The target is a helix-turn-helix domain-containing protein from Eubacteriales.

Target sequence: MNDRIKELRSALGMNQTEFGKQIGIKQTTVAGYENGTRAPSDAVVLSICREFHVSEAWLRDGIEPMYVAMDDSDELNRIFEEIGASDDELIKAAIRVYWRLDEREKAAIGKLTSDLVAELDKKKNPGE

Starting nanobody, numbered sequentially along the chain: EVQLVESGGGLVQAGGSLRLSCVASGITIGSDTMAWYRQPPGNERDWVATILGSRTWYADSVKGRFTVSRDNAKNTLYLQMNSLEPEDTATYYCWDTENDIWGQGTLVTVSS

Here is the predicted structure of the unmutated complex.
């Protein structure tokens, strides 16, 4: 576990002081975890996993992957922030036009999309 | 050729704002873990912020004043710096922690 705490801190680009501050512990305590002179309590392990979005199985036992998966809403929010900050006026216009459609119009697009996918799948998997 | 190039530094009065940019070329930074560091005159490099996907972490000294973000369409990492203090005077570096590539830095000077 001590080597993985150091690996996590290094992957995040933090020194021991700033890593410790994120979870409310002193630099000397982080150094003790990393060099093996101190063992983190279960509460400290959970704090690391919660703060840095790390898998408990990875931190305790080295079971990949290191990070828990980002949920769909976090990814979607990040994408919208990137679109808003971009100069891509086409995607912004497309989002506005789609969002302003009424329910009937959105349903028609949904049906068209479903029908297109089904038609393309006939060509991709013609008898497999 | 792979490089990170910082820009947006300069002289600003205390209480002012600056936005730093870090443009990647030769690599796509995508969802890479990226960090900002700063080196005050005569001192070592200090961690400022880290971004991983939508997740961000900040040094206590900059929390609430600085915001890290990225624009993948422009292959660019940003650092928005608000409420600047003279203690923020430093050369600011971006770092792709996954590829271990540092930029050359951009100087920020905050006058009182």
């Amino acid at each position: 576990m001590n080597d993985r705490i150091k690996e996590l801190r290094s992957a995040l680009g933090m020194n021991q002081t700033e890593f410790g501050k994120q979870i409310g512990i002193k630099q000397t305590t982080v150094a003790g975890y990393e060099n093996g002179t101190r063992a983190p309590s279960d509460a400290v392990v959970l704090s690391i996993c919660r703060e840095f979005h790390v898998s408990e199985a990875w931190l305790r036992d080295g079971i990949e992957p290191m990070y828990v998966a980002m949920d769909d809403s976090d990814e979607l929010n990040r994408i919208f922030e990137e679109i808003g900050a971009s100069d891509d006026e086409l995607i912004k216009a497309a989002i506005r036009v789609y969002w302003r459609l009424d329910e009937r119009e959105k349903a028609a697009i949904g049906k068209l999309t479903s029908d297109l996918v089904a038609e393309l799948d006939k060509k991709k998997n013609p008898g497999e | 050729e792979v490089q990170l190039v910082e820009s947006g530094g300069g002289l600003v009065q205390a209480g002012g704002s600056l936005r730093l940019s870090c443009v990647a070329s030769g690599i796509t930074i995508g969802s890479d873990t990226m960090a900002w560091y700063r080196q005050p005159p005569g001192n070592e490099r200090d961690w400022v912020a880290t971004i991983l996907g939508s997740r961000t972490w900040y040094a206590d000294s900059v929390k609430g004043r600085f915001t890290v973000s990225r624009d993948n369409a422009k292959n660019t990492l940003y650092l928005q710096m608000n409420s600047l203090e003279p203690e923020d005077t430093a050369t600011y570096y971006c770092w792709d922690t996954e590829n271990d590539i540092w930029g050359q830095g951009t100087l920020v000077t905050v006058s009182s």

All structures and binding effects described here come from computation rather than measurement.

## Mutant 1: positions 54 and 97

Changing the binder's Ser54 to Gly in CDR2 and Thr97 to Trp in CDR3 is predicted to be harmful. In the starting design, Ser54 rests against target Asp74 and Arg78, and Thr97 hydrogen-bonds to the backbone of target Ala11. The mutant has no reliable binding pose, and either mutation could be responsible.

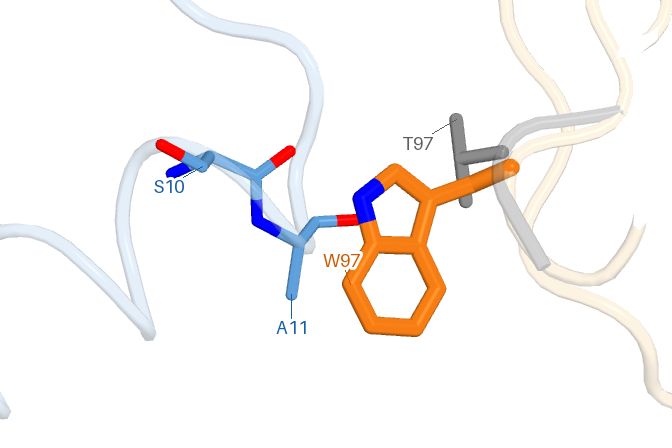
Thr97 to Trp, overlaid on the earlier pose near target Ser10 and Ala11, with the old side chain gray, the new one orange and target residues blue. Here and below, any dashes link polar atoms that lie close in one sampled model; the discussion ignores those that don't recur across predictions.

## Mutant 2: positions 55 and 95

Arg55 to Asn in CDR2, together with Trp95 to Asn in CDR3, is expected to leave binding about the same. Arg55's packing against target His53 and Met70 disappears, and Asn95 only grazes target Asn15, whereas Trp95 covers Gly13. The binder docks differently, so the old contacts may still matter in the original pose. The starting design remains the current lead.

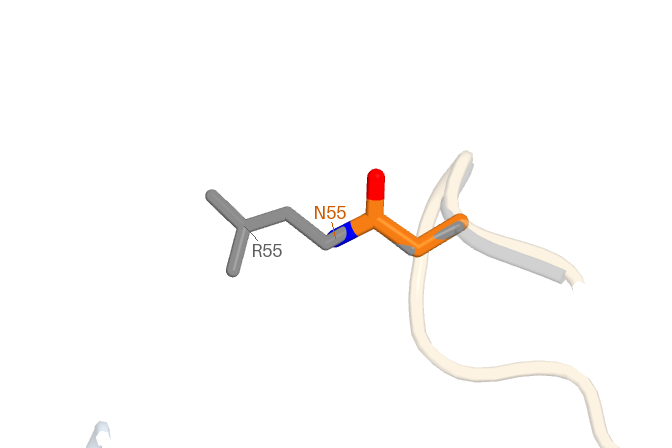
Arg55 to Asn, with the old binder overlaid on the new pose and no target residue close enough to show.

## Mutant 3: positions 54 and 55

With Ser54 to Arg and Arg55 to Gly, the nanobody is expected to be a weaker binder. No dependable pose emerges. Placing a positive charge near target Arg78 could hurt, as could removing the side chain that lies against His53 and Met70.

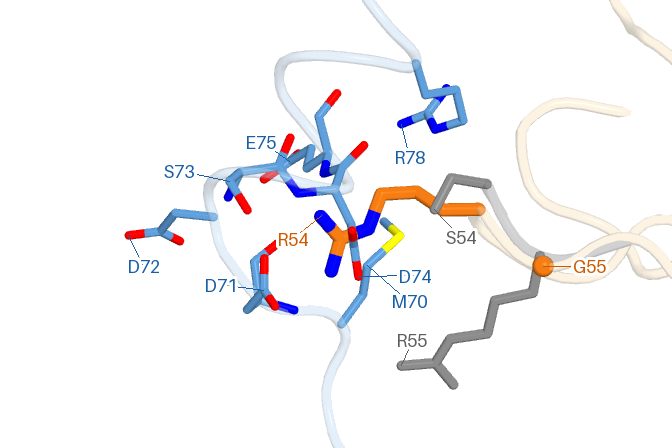
Ser54 to Arg and Arg55 to Gly, overlaid on the earlier pose near target Met70, Asp74, Glu75 and Arg78.

## Mutant 4: position 97

Thr97 to Ser is predicted to be harmful. Serine keeps a hydroxyl that could bond to the target's Ala11 backbone, yet the pose becomes uncertain. A hydroxyl alone appears insufficient, and threonine's methyl group may help position it.

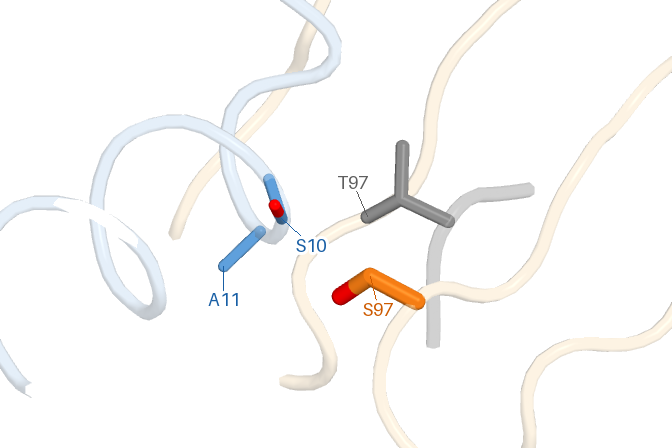
Thr97 to Ser beside target Ser10 and Ala11.

## Mutant 5: positions 52 and 54

Leu52 to Arg and Ser54 to Tyr, both in CDR2, give what is expected to be a much stronger binder. Arg52 keeps leucine's packing against target Tyr67 and adds a hydrogen bond to the Phe52 backbone. Tyr54 spreads over target Met70, Glu75, Arg78 and Ile79, and its backbone hydrogen-bonds to Arg78.

These gains apparently outweigh the lost framework contacts of binder Trp47 with target Gly13, Asp71 with Ser86, and Asn72 with Glu82. The credit belongs to the pair, and this mutant becomes the current lead.

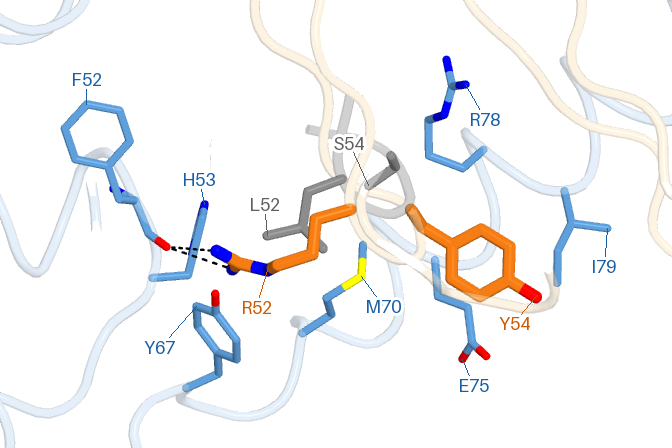
Leu52 to Arg and Ser54 to Tyr among target Phe52, Tyr67, Met70, Glu75, Arg78 and Ile79.

## Mutant 6: positions 52 and 95

Combining Arg52 to Lys with Trp95 to Phe is predicted to be harmful. Lysine keeps the charge and the contact with target Tyr67 but loses the bond to the Phe52 backbone. The smaller Phe95 no longer holds against target Gly13. Either loss could matter, despite new packing between binder Trp57 and target Glu51.

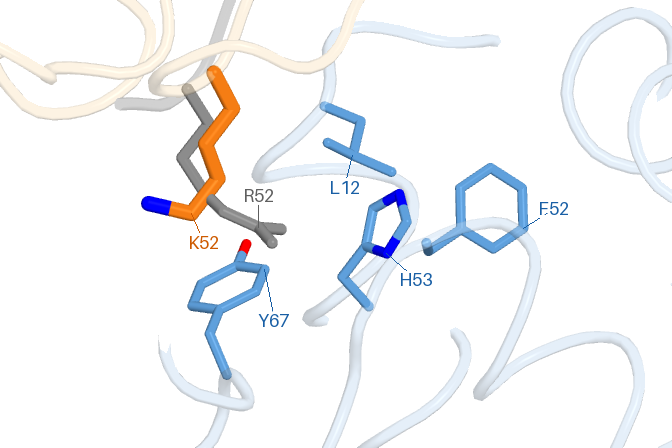
Arg52 to Lys near target Leu12, Phe52, His53 and Tyr67.

## Mutant 7: position 97

Thr97 to Asn is predicted to be helpful. Asparagine lies against target Ala11 without threonine's backbone hydrogen bond. Elsewhere, binder Trp47 regains target Gly13 and binder Trp57 reaches target Gln22, so the benefit may come from how the whole interface settles. Asn97 joins the current lead.

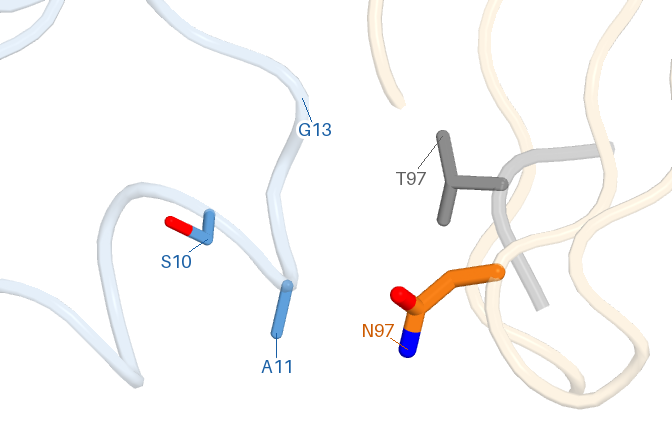
Thr97 to Asn beside target Ser10, Ala11 and Gly13.

## Mutant 8: position 97

A much weaker binder is expected from Asn97 to Leu. The contact with target Ala11 gives way to an unreliable pose. Leucine is close to asparagine in shape but nonpolar, which may suit it poorly to the exposed backbone carbonyls at the end of this target helix.

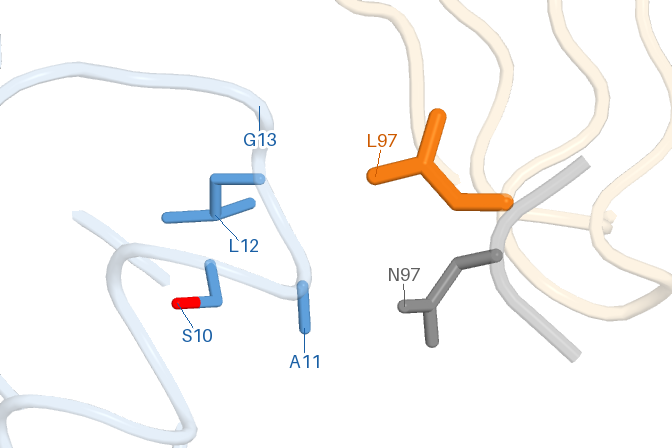
Asn97 to Leu beside target Ser10, Ala11, Leu12 and Gly13.

## Mutant 9: position 52

Arg52 to Gly is predicted to be harmful. Without a side chain, this position loses both target Tyr67 and the Phe52 backbone. Its neighbors rearrange: binder Arg55 trades its hydrogen bond with target His53 for one with the target's Val68 backbone, and binder Trp57 loses its Gln22 contact and a bond to Glu51. New contacts with target Arg78 do not compensate, suggesting that Arg52 helps anchor CDR2.

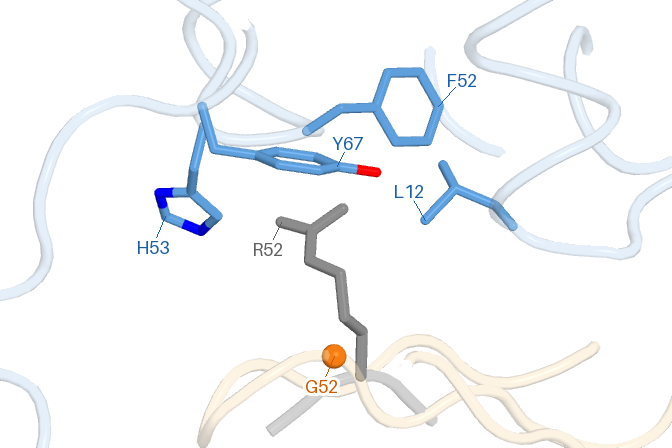
Arg52 to Gly near target Leu12, Phe52, His53 and Tyr67.

## Mutant 10: position 52

For Arg52 to Glu, the expectation is a far weaker binder. The model no longer places it with confidence. Arginine can donate a hydrogen bond to the backbone carbonyl of target Phe52, whereas glutamate would bring a negative charge toward that oxygen, plausibly making it worse than an empty space.

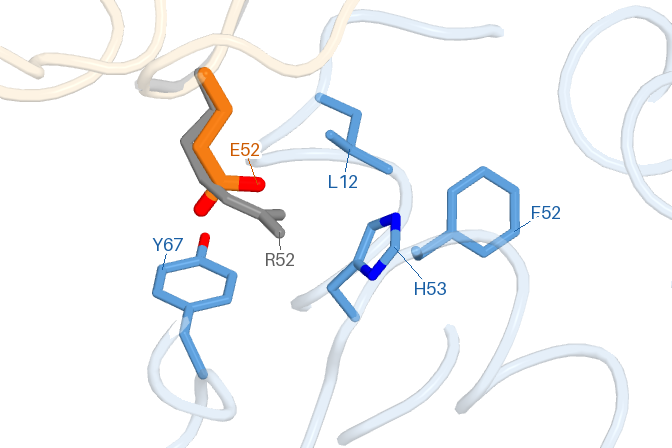
Arg52 to Glu, overlaid on the earlier pose near target Leu12, Phe52, His53 and Tyr67.

## Mutant 11: position 50

Thr50 to Leu, in CDR2, is predicted to be very harmful. Threonine both nestles against target Leu12 and hydrogen-bonds to its backbone. Leucine is larger and has no polar group to make that bond, and the mutant finds no convincing pose.

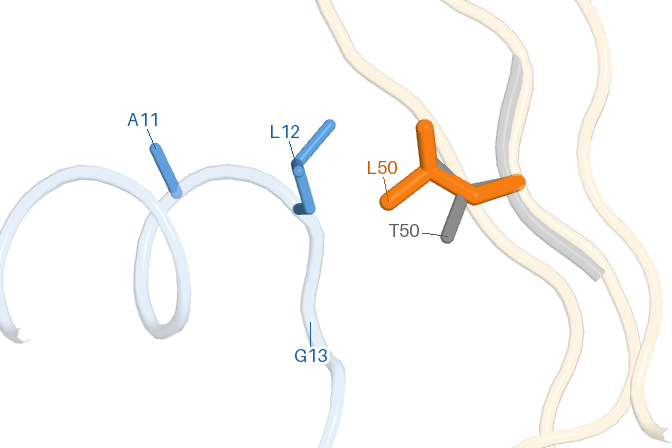
Thr50 to Leu, overlaid on the earlier pose near target Ala11, Leu12 and Gly13.

## Mutant 12: position 57

Trp57 to Phe, also in CDR2, is expected to make a much weaker binder. Tryptophan contacts target Leu12, Met14, Gln22, Glu51 and Phe52, and forms hydrogen bonds with Glu51, including its backbone. With phenylalanine the pose is uncertain, probably because its ring covers less surface and lacks the indole NH donor.

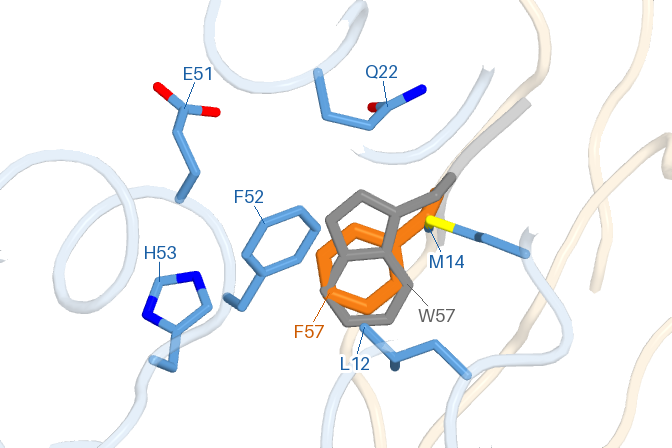
Trp57 to Phe among target Leu12, Met14, Gln22, Glu51 and Phe52.

## Mutant 13: position 100

Asp100 to Lys, in CDR3, is predicted to be helpful. Neither residue makes lasting contact with the target, and binder Trp57 loses its touch on target Gln22, so the contacts do not explain the gain. An effect on overall charge or loop shape is possible. The current lead now includes Lys100.

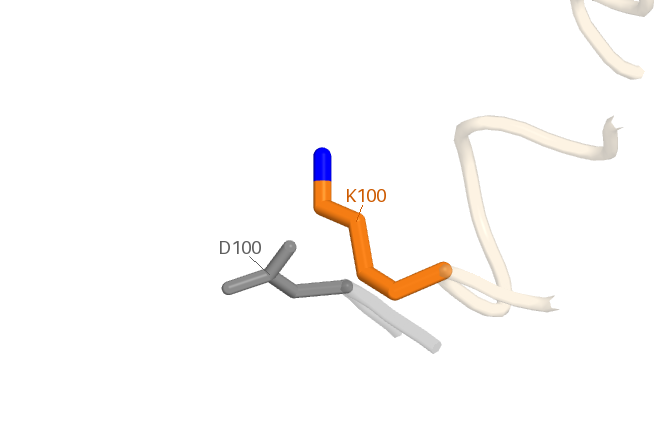
Asp100 to Lys, with no target residue close enough to show.

## Mutant 14: positions 59 and 97

Ala59 to Thr in CDR2, paired with Asn97 to Arg, is predicted to be harmless but no real improvement. Thr59 hydrogen-bonds to target Glu18, which alanine only brushes, and Arg97 keeps the contact with target Ala11. Both may be neutral, or their effects may cancel. The current lead is unchanged.

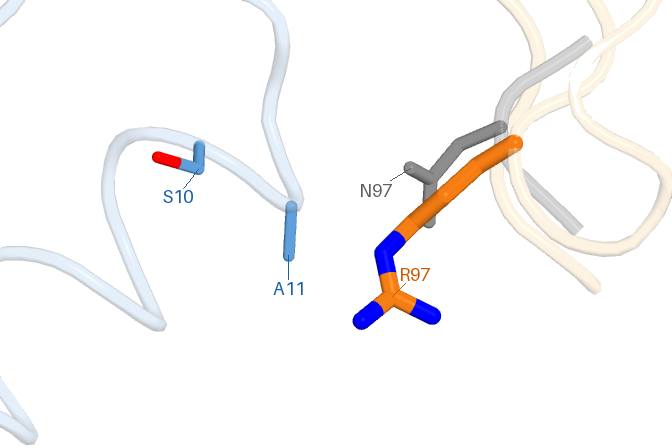
Asn97 to Arg beside target Ser10 and Ala11.

## Mutant 15: position 54

Tyr54 to Asp is expected to give a weaker binder. Tyrosine lies across target Met70, Glu75 and Arg78, while aspartate scarcely reaches Met70 and Arg78. Although a negative charge might seem a good partner for Arg78, this patch appears to reward a broad ring more.

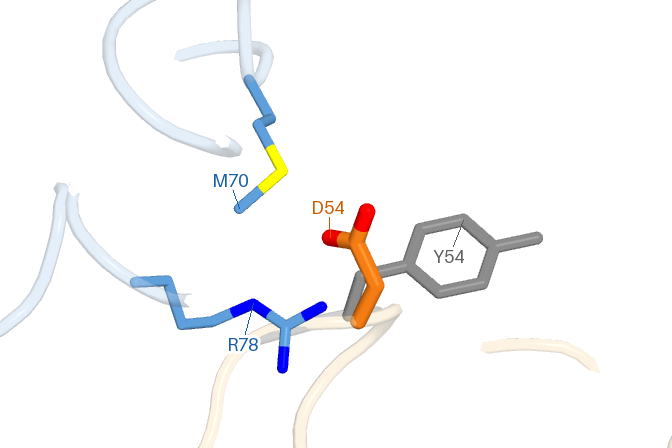
Tyr54 to Asp near target Met70 and Arg78, with the old binder overlaid on the new pose.

## Mutant 16: position 50

The mutation Thr50 to Val is predicted to be very harmful. No reliable pose remains, even though valine nearly matches threonine's shape and only swaps its hydroxyl for a methyl. Taken with the leucine result, this points to the hydrogen bond with the target's Leu12 backbone as the feature that matters.

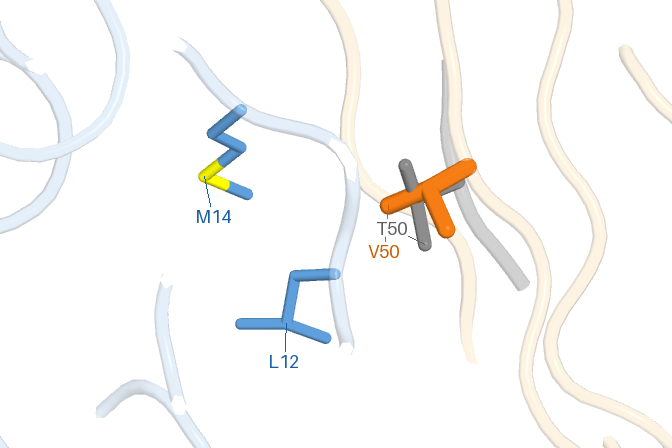
Thr50 to Val beside target Leu12 and Met14.

## Mutant 17: position 58

With Tyr58 to Glu in CDR2, a weaker binder is expected. The backbone of Tyr58 hydrogen-bonds to target Gln22, but Glu58 hardly meets that residue. Glutamate has the same backbone atoms, so the tyrosine side chain may act indirectly by holding them in place.

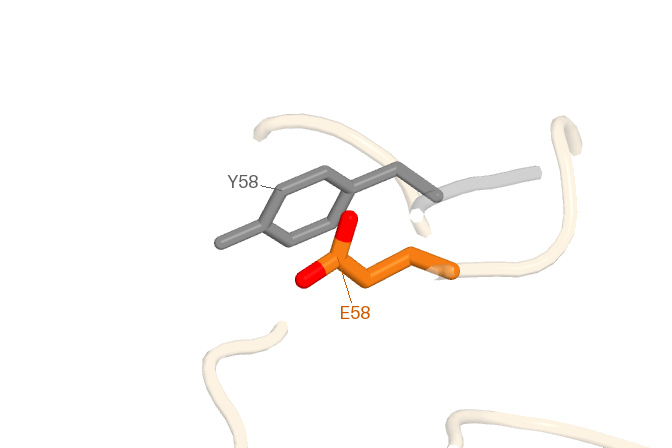
Tyr58 to Glu, with no target residue close enough to show.

## What this target wants from a binder

The best design is mutant 13, which carries Leu52 to Arg, Ser54 to Tyr, Thr97 to Asn and Asp100 to Lys. It has a confidently modelled interface and is expected to be a much stronger binder than the starting nanobody.

Final sequence: EVQLVESGGGLVQAGGSLRLSCVASGITIGSDTMAWYRQPPGNERDWVATIRGYRTWYADSVKGRFTVSRDNAKNTLYLQMNSLEPEDTATYYCWDNENKIWGQGTLVTVSS

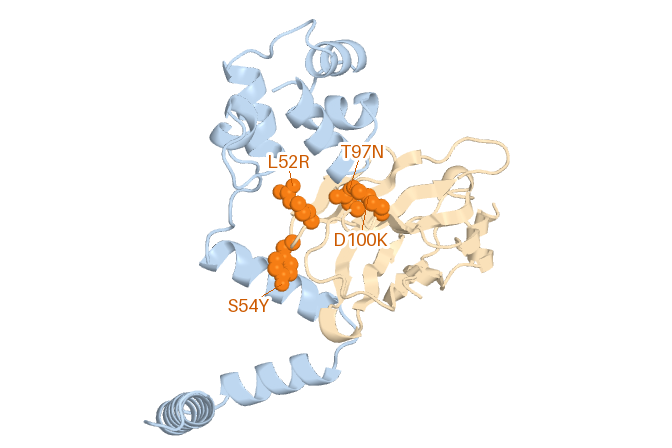
The final complex, with the target pale blue, the binder pale orange and the side chains that differ from the start as orange spheres.

The predictions favor an interface carried mainly by CDR2, combining hydrogen bonds to the target's backbone with broad aromatic packing. Thr50 supplies a small hydroxyl-bearing side chain for target Leu12, and Arg52 a long donor that reaches the Phe52 backbone while resting on Tyr67. Tyr54 covers target Met70, Glu75 and Arg78, and Trp57 spans Leu12, Met14 and Phe52 while bonding to Glu51. Binder Arg55 and Tyr58 add bonds to target His53 and Gln22, and binder Tyr37, Trp47 and Trp95 surround target Gly13.

In CDR3, the predictions favor asparagine at 97, beside target Ala11, and lysine over aspartate at 100, though that preference is unexplained. They disfavor nonpolar replacements at 50, glycine or glutamate at 52, aspartate at 54, a smaller ring at 57, glutamate at 58, and serine or leucine at 97.